The target is CcmA, a protein from Spirochaetaceae annotated as an integral membrane protein involved in cell shape determination. Its binding site lies toward the N-terminus and consists of short strands, the loops around them and a small piece of helix.

Target sequence: MSSSFDKSVLEHTRTRLGSQTFLKGELKFDSSMRISGRFQGKISSGGFLYIEEGAEIEADLFVQDVVVGGTVRGNIEAQGMVEMLDSAKIYGNVRSAKLRIADGVIFEGRCEMIRKAESVDIFSSPVKELRENIQNGD

Starting sequence of the 67-residue minibinder: EILLLPVGDVEVIIEFDPEEKEPSKIDLTLEYEENGEKYKYYFDIEVIKEKDGKLKINVDEKREKLN

A model of the two together, with the target as the first chain:
């Protein structure tokens, strides 16, 4: 299913970090970026992050908005939206103002919504739970 | 346009598209181990879009040896 982000946002986020091997460290950027490959550590931005399908991210994420297409092991804090595409696998806690989860996502962790933000009406709650219940906070 | 950042025998690749909105600043800090010694690389990357639409990319690199 299409994301809540316009396709043009994804198509216009073209600055891409990649490598042939596993990177360990810290990435900080303004505006927007996409990431492929394997990265460990910390990623921070006041903007938008697109984690491509196939990416393996072992990091804490601190962003405005994020679309997850790959695997994230770590905690995600977004001031705005976290969207998980049907290819996403998330192992860690998520804190955001809005959360959209596609069918088929693997999410193992706790979810905390920012209090008194817009109520989130989750259209789909498909669950491939491995170990833990997903909790929605409001 | 492609920026290649050599970190020992590893290449980090950052792809830019001058037709799109790009970040103006990217800070990348990486740890790398070579011959049993550990290093920390700092890349301060500034991206400037010039009048002709081409990108000018300035990279300031610093390397520290970790113990």
């Amino acid at each position: 299913m299409s994301s809540s982000f316009d396709k043009s946002v994804l198509e216009h986020t073209r600055t891409r970090l990649g490598s042939q091997t596993f990177l360990k460290g810290e990435l900080k950027f303004d505006s927007s970026m996409r990431i492929s490959g394997r990265f460990q550590g910390k990623i921070s931005s006041g903007g938008f992050l697109y984690i491509e399908e196939g990416a393996e991210i072992e990091a804490d994420l601190f962003v405005q908005d994020v679309v997850v297409g790959g695997t994230v092991r770590g905690n995600i804090e977004a001031q705005g939206m976290v969207e998980m595409l049907d290819s996403a696998k998330i192992y860690g806690n998520v804190r955001s103002a809005k959360l959209r989860i596609a069918d088929g996502v693997i999410f193992e962790g706790r979810c905390e919504m920012i209090r008194k933000a817009e109520s989130v009406d989750i259209f789909s709650s498909p669950v491939k739970e491995l170990r833990e219940n997903i909790q929605n906070g409001d | 346009e492609i920026l290649l950042l050599p970190v020992g025998d590893v290449e980090v690749i950052i792809e830019f598209d001058p037709e799109e909105k790009e970040p103006s600043k990217i800070d990348l800090t990486l740890e790398y181990e070579e011959n049993g010694e550990k290093y920390k690389y700092y890349f301060d990357i500034e991206v400037i879009k010039e009048k002709d639409g081409k990108l000018k990319i300035n990279v300031d690199e610093k390397r520290e040896k970790l113990n």

The binder's second and third strands form backbone hydrogen bonds with the target, and the loop joining them also touches the site. All structures here are models, so every effect on binding should be read as a prediction rather than a measurement. Each step is compared with the parent sequence, meaning the best design up to that point. Substitutions are always in the binder, and target residues are identified as such.

Step 1 is F16->Y, in the second strand, where the phenylalanine rests against target T15. The variant comes out far behind in the prediction and cannot be placed reliably on the target. Tyrosine adds only a hydroxyl, which suggests that the tip of the ring has no room or no partner for a polar group.

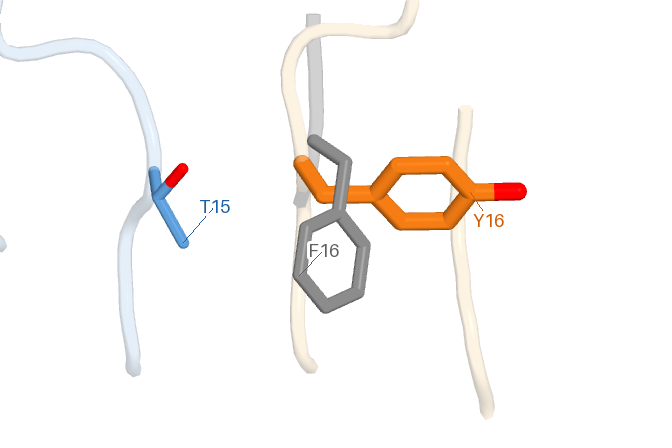
F16->Y near target T15, with the variant overlaid on the parent's pose; close-ups show the old side chain in gray, the new one in orange and target residues in blue. Each close-up shows one of several predicted models, with close polar atoms joined by dashes; the text counts only contacts that most of the models share.

Step 2, T29->I, changes a third-strand residue whose backbone pairs with target E26. The calculation disfavors it and leaves the binding arrangement uncertain. Isoleucine keeps threonine's branched shape and could in principle make the same backbone bond, so the contacts do not explain the result.

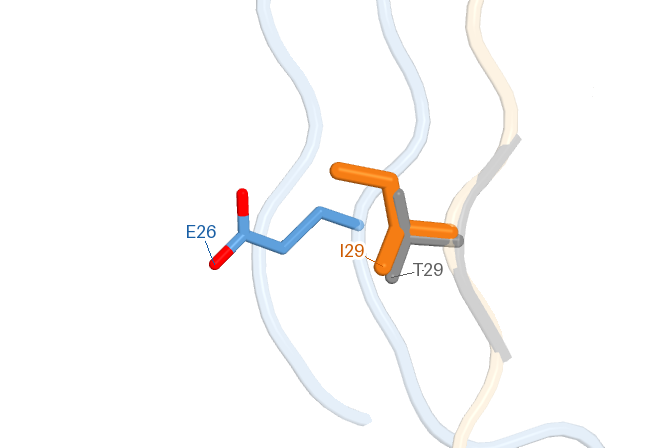
T29->I beside target E26.

In step 3, E15->H/E20->R replaces two acidic residues. E15 forms both a backbone hydrogen bond and a salt bridge with target R16, while E20, in the loop, lies against target H12 and R14. The pair is predicted to destabilize the complex greatly, and no dependable pose emerges. Removing negative charge and adding positive charge beside target arginines is a plausible cause, though neither substitution is tested alone.

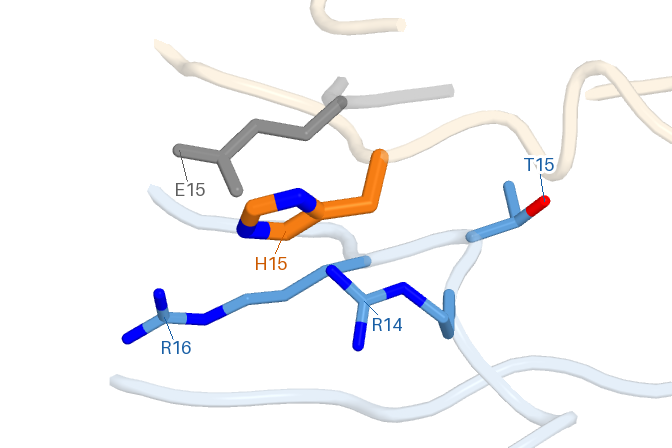
E15->H overlaid on the parent's pose, with target R14, T15 and R16.

Step 4 introduces L30->W in the third strand, where leucine meets target L23. It is strongly disfavored by the calculation, which finds no convincing placement for the binder. The large, rigid indole probably does not fit a hydrophobic spot that accommodates leucine.

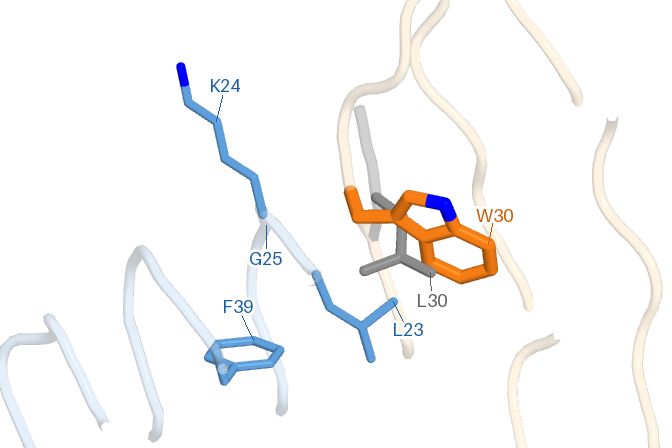
L30->W superimposed on the parent's pose, near target L23, K24, G25 and F39.

Step 5, I13->E/L28->A, alters both interface strands: the backbone of I13 bonds to target G18, and L28 contacts target L27. This variant falls far behind in the prediction, with no trustworthy pose. Alanine would remove most of a leucine-to-leucine contact, and glutamate is a poorer strand former than isoleucine, so either could contribute.

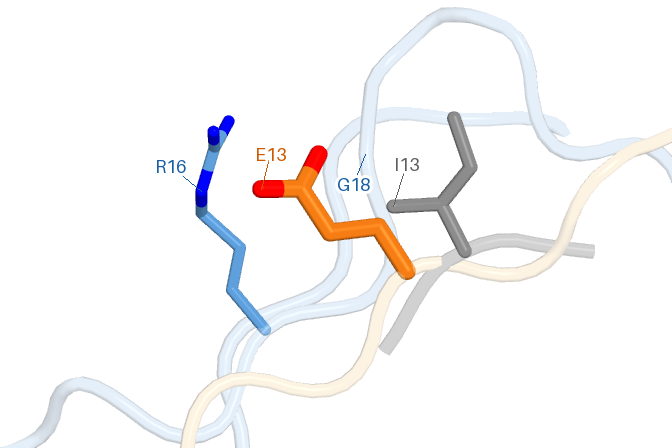
I13->E with target R16 and G18.

Step 6 combines E20->Y/E31->D. E20 touches target H12 and R14, and E31, in the third strand, holds target K24 through a backbone bond and a salt bridge. The calculation favors the pair, and both substitutions enter the parent sequence. Y20 lies against the same residues, D31 keeps the backbone bond and touches target K24 without the salt bridge, and binder P23 gains contact with target D30. An aromatic ring may offer histidine and arginine a better packing surface, but its share of the gain is not isolated.

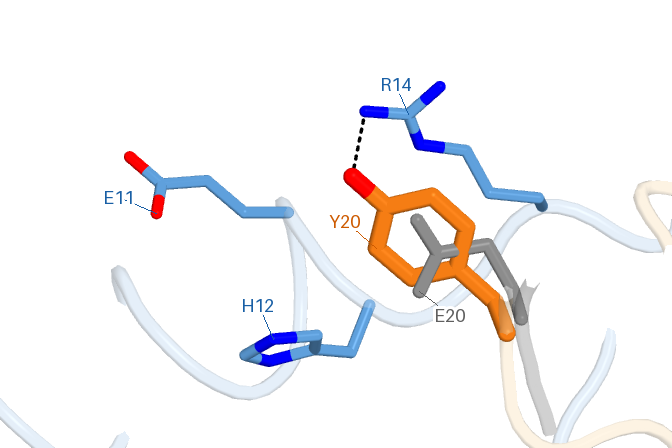
E20->Y alongside target E11, H12 and R14.

Step 7 is I13->L/S24->Y. I13 pairs with the backbone of target G18, while S24, in the loop, hydrogen-bonds to target D30 through both backbone and side chain. A large destabilization of the complex is predicted, and the binder's position becomes uncertain. Tyrosine probably cannot reproduce serine's short polar contact, although an effect of leucine on the strand cannot be excluded.

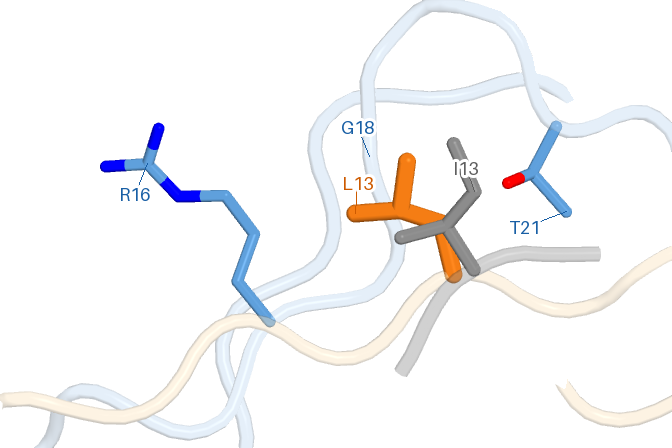
I13->L near target R16, G18 and T21.

Step 8, I13->K/F16->L, changes the second-strand residues that bond to target G18 and rest on target T15, respectively. The prediction is essentially level with the parent sequence, which is retained. K13 keeps the backbone bond and L16 still reaches target T15, although binder P23 loses touch with target D30. Unless the effects cancel, position 13 tolerates a charged side chain and position 16 a smaller nonpolar one.

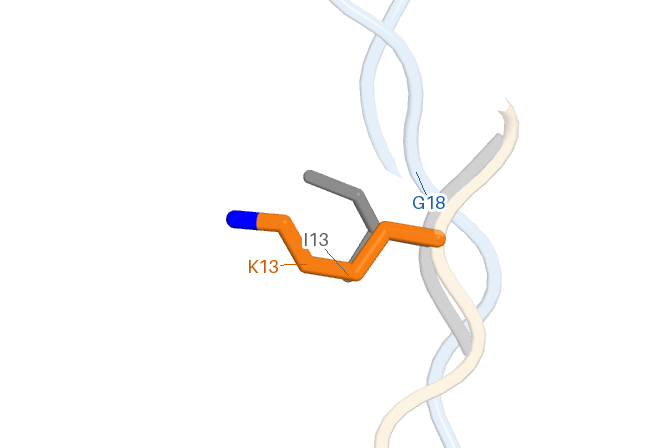
I13->K next to target G18.

In step 9, I26->V shortens a third-strand side chain that sits against target M33. The calculation disfavors it heavily. Valine still touches that methionine, so no lost partner accounts for the drop. The likely inference is that close packing here depends on isoleucine's extra carbon.

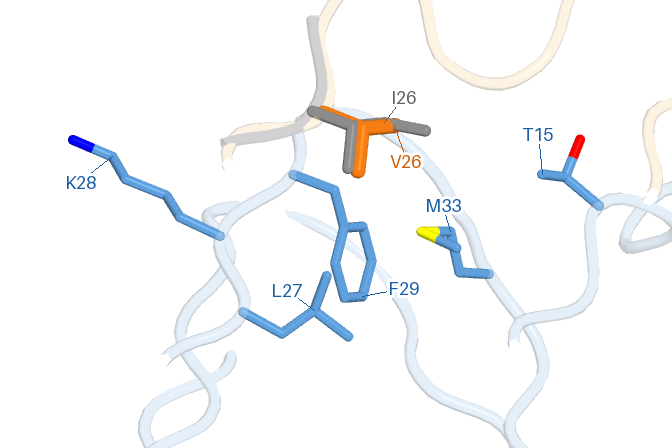
I26->V among target T15, L27, K28, F29 and M33.

Step 10 makes E22->T/P23->N in the loop. E22 hydrogen-bonds to target T15, and P23 nestles against target T15, D30 and M33. The variant comes out far behind in the prediction and lacks a reliable pose. Losing proline's rigidity and nonpolar surface could unsettle the loop, and the shorter residue at position 22 may add to the cost.

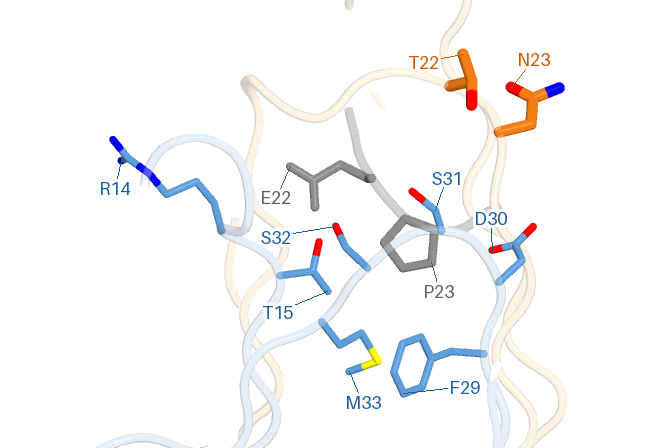
E22->T/P23->N overlaid on the parent's pose, with target R14, T15 and F29 through M33.

Step 11 is V10->R, at a second-strand position that contacts target T21. It is predicted to stabilize the complex and is carried forward. Arginine preserves that contact and adds a hydrogen bond to the backbone of target F22, while binder V12 and L28 now reach target L17. Its long stem apparently replaces valine's packing while delivering a polar tip to the target backbone.

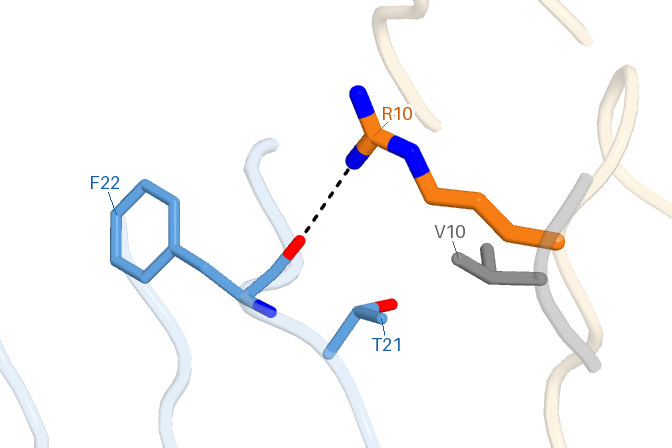
V10->R with target T21 and F22.

Step 12, I14->L/S24->A, involves a second-strand residue lying on target L17 and the serine that bonds to target D30. The pair is strongly disfavored by the calculation. L14 still meets target L17, but A24 only grazes target D30. As in step 7, loss of serine's hydrogen bonding is a likely reason, though leucine's different shape may also matter.

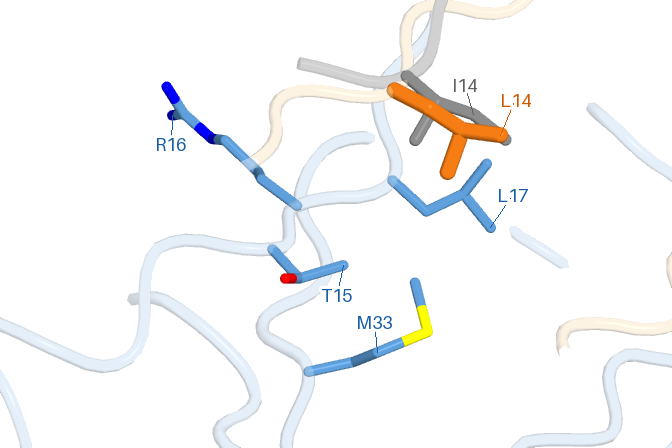
I14->L near target T15, R16, L17 and M33.

Step 13 tests P6->K/D27->Q. P6, in the first strand, has no persistent contact with the target, and D27 pairs with the backbone of target K28. The variant comes out ahead in the prediction and becomes the parent sequence. K6 likewise makes no lasting contact and Q27 keeps the backbone bond, while hydrogen bonds from binder Y20 to target R14 and from binder E22 to target T15 disappear. These contacts do not explain the gain; removing a proline from a strand might help the binder's own fold.

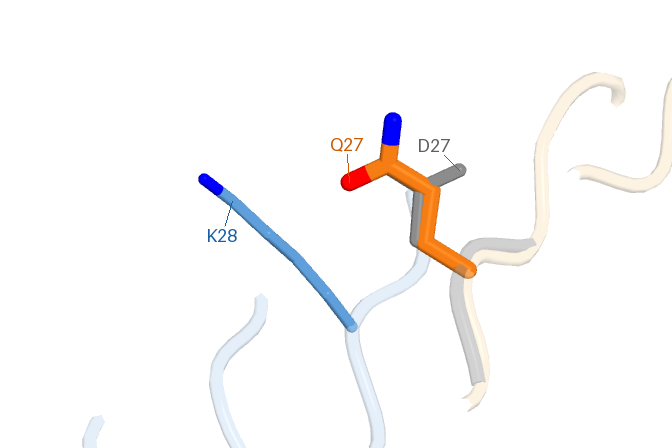
D27->Q beside target K28.

In step 14, P23->D replaces the loop proline that touches target T15, D30 and M33. The calculation disfavors the change. Aspartate finds no steady partner, and other contacts go too: the E15 salt bridge to target R16, Y20 packing against target R14, and the S24 backbone bond to target D30. Proline thus seems to position its neighbors as well as contacting the target itself.

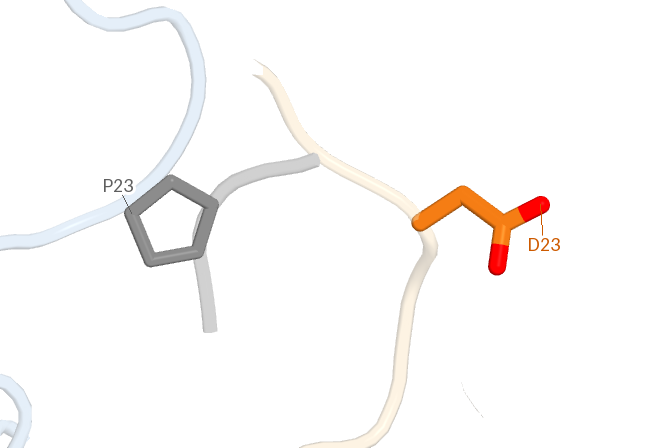
P23->D with the parent binder overlaid on the variant's pose, where no target residue is near enough to draw.

Step 15, P23->D/D31->E, repeats that loop substitution and lengthens the residue paired with target K24. This combination is predicted to destabilize the complex severely. E31 regains its salt bridge to target K24, but D23 is again disengaged, Y20 leaves target R14, and S24 loses its hydrogen bonds to target D30. Comparison with step 14 suggests that glutamate at position 31 adds to the cost in this background, despite the ion pair.

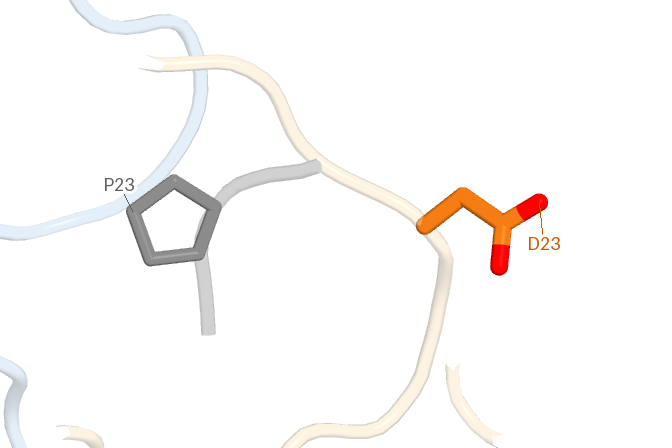
P23->D from the double substitution, with the parent binder placed on the new pose and no target residue within drawing range.

Step 16 is R10->Q/I26->M. R10 contacts target T21 and the backbone of target F22, and I26 sits against target M33. The pair comes out behind in the prediction. Q10 keeps arginine's contacts and adds a hydrogen bond to target T21; M26 touches target F29 and M33, while binder P23 loses target D30. Flexible methionine may fit less precisely than isoleucine, although this step cannot separate the substitutions.

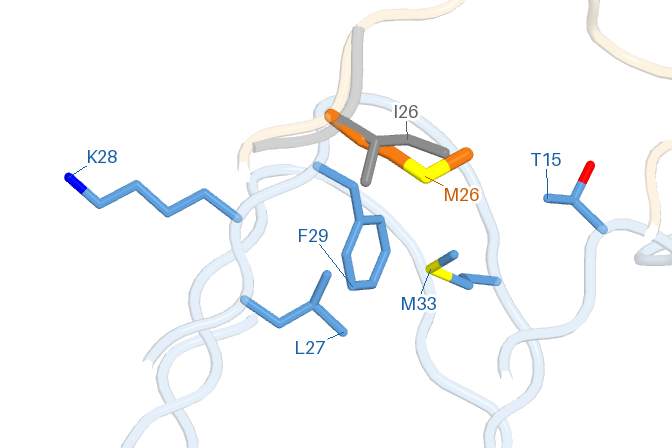
I26->M surrounded by target T15, L27, K28, F29 and M33.

Step 17, R10->Q/T29->M, joins the same change beside target T21 and F22 to one at the residue paired with target E26. The calculation shows no clear preference, so the parent sequence stands. Q10 preserves arginine's contacts, and M29 keeps the backbone bond while also leaning on target E26. Glutamine therefore appears acceptable at position 10, pointing toward M26 as the liability in step 16.

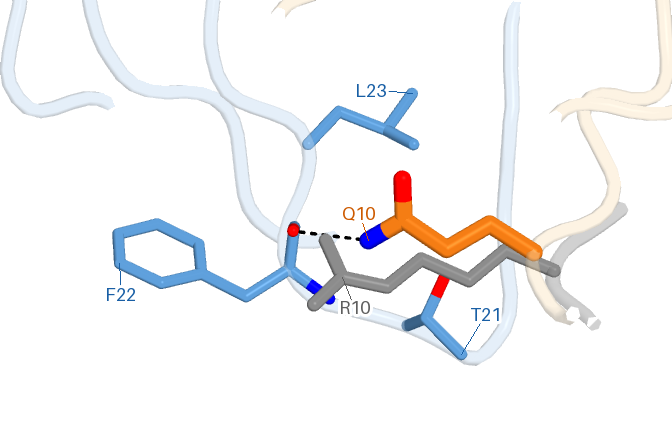
R10->Q with target T21, F22 and L23.

Step 18 puts I26->T at the position facing target M33. The variant trails far behind in the prediction. Threonine contacts target F29 instead, and binder P23 comes away from target T15, D30 and M33. A shorter, polar side chain probably supports neither this hydrophobic patch nor the adjacent loop, consistent with the narrow shape preference implied by valine and methionine.

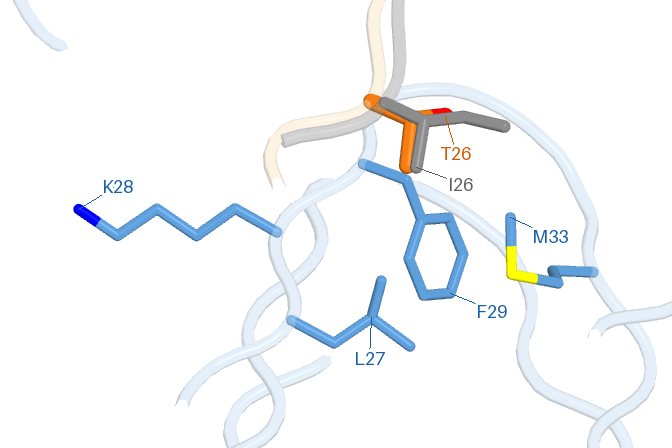
I26->T near target L27, K28, F29 and M33.

In step 19, F16->L/Q27->Y changes the residue resting on target T15 and the one paired with target K28. The combination is disfavored by the calculation and is not kept. Both contacts persist, Y27 also lies along target K28, and binder E15 gains packing against target R16, but binder P23 loses target D30. Because F16->L appears tolerated in step 8, tyrosine may be responsible, though the parent sequences differ and the contacts give no clear reason.

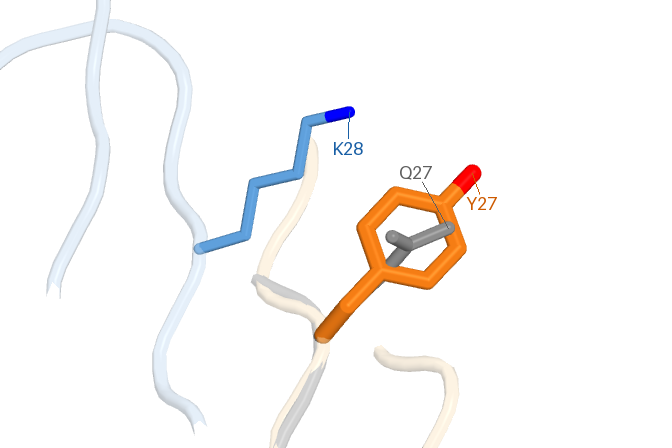
Q27->Y beside target K28.

The best design overall is the parent sequence established in step 13. It carries P6->K/V10->R/E20->Y/D27->Q/E31->D and comes out far ahead of the start in the prediction, with a confidently modeled interface.

Final sequence: EILLLKVGDREVIIEFDPEYKEPSKIQLTLDYEENGEKYKYYFDIEVIKEKDGKLKINVDEKREKLN

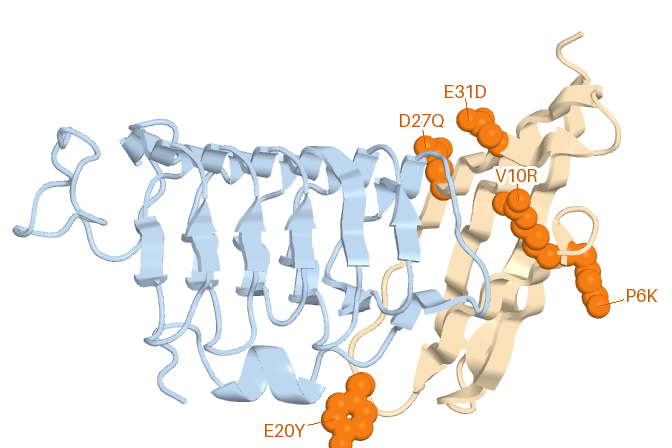
The final complex, with the target in pale blue, the binder in pale orange and side chains that differ from the start as orange spheres.

Against this target, the predictions favor a binder that pairs two strands with the site, using the backbone at positions 13 and 15 for target G18 and R16, and at positions 25, 27, 29 and 31 for target D30, K28, E26 and K24. Between these, nonpolar V12, I14, F16, I26, L28 and L30 cover target T15, L17, L23, L27 and M33. Fit appears to matter more than bulk: position 26 prefers isoleucine to the alternatives tried, and tyrosine at 16 and tryptophan at 30 are best avoided, as is isoleucine at 29.

In the loop, the calculation favors proline at 23 and, on the evidence of paired substitutions, a small hydrogen-bonding serine at 24. Position 10 benefits from a long polar side chain able to reach the backbone of target F22. Near target H12, R14 and R16, the favored design has glutamate at 15 and tyrosine at 20, whereas making this pair more basic is disfavored. Added contacts elsewhere, including a salt bridge from position 31, are not predicted to compensate for a disturbed loop.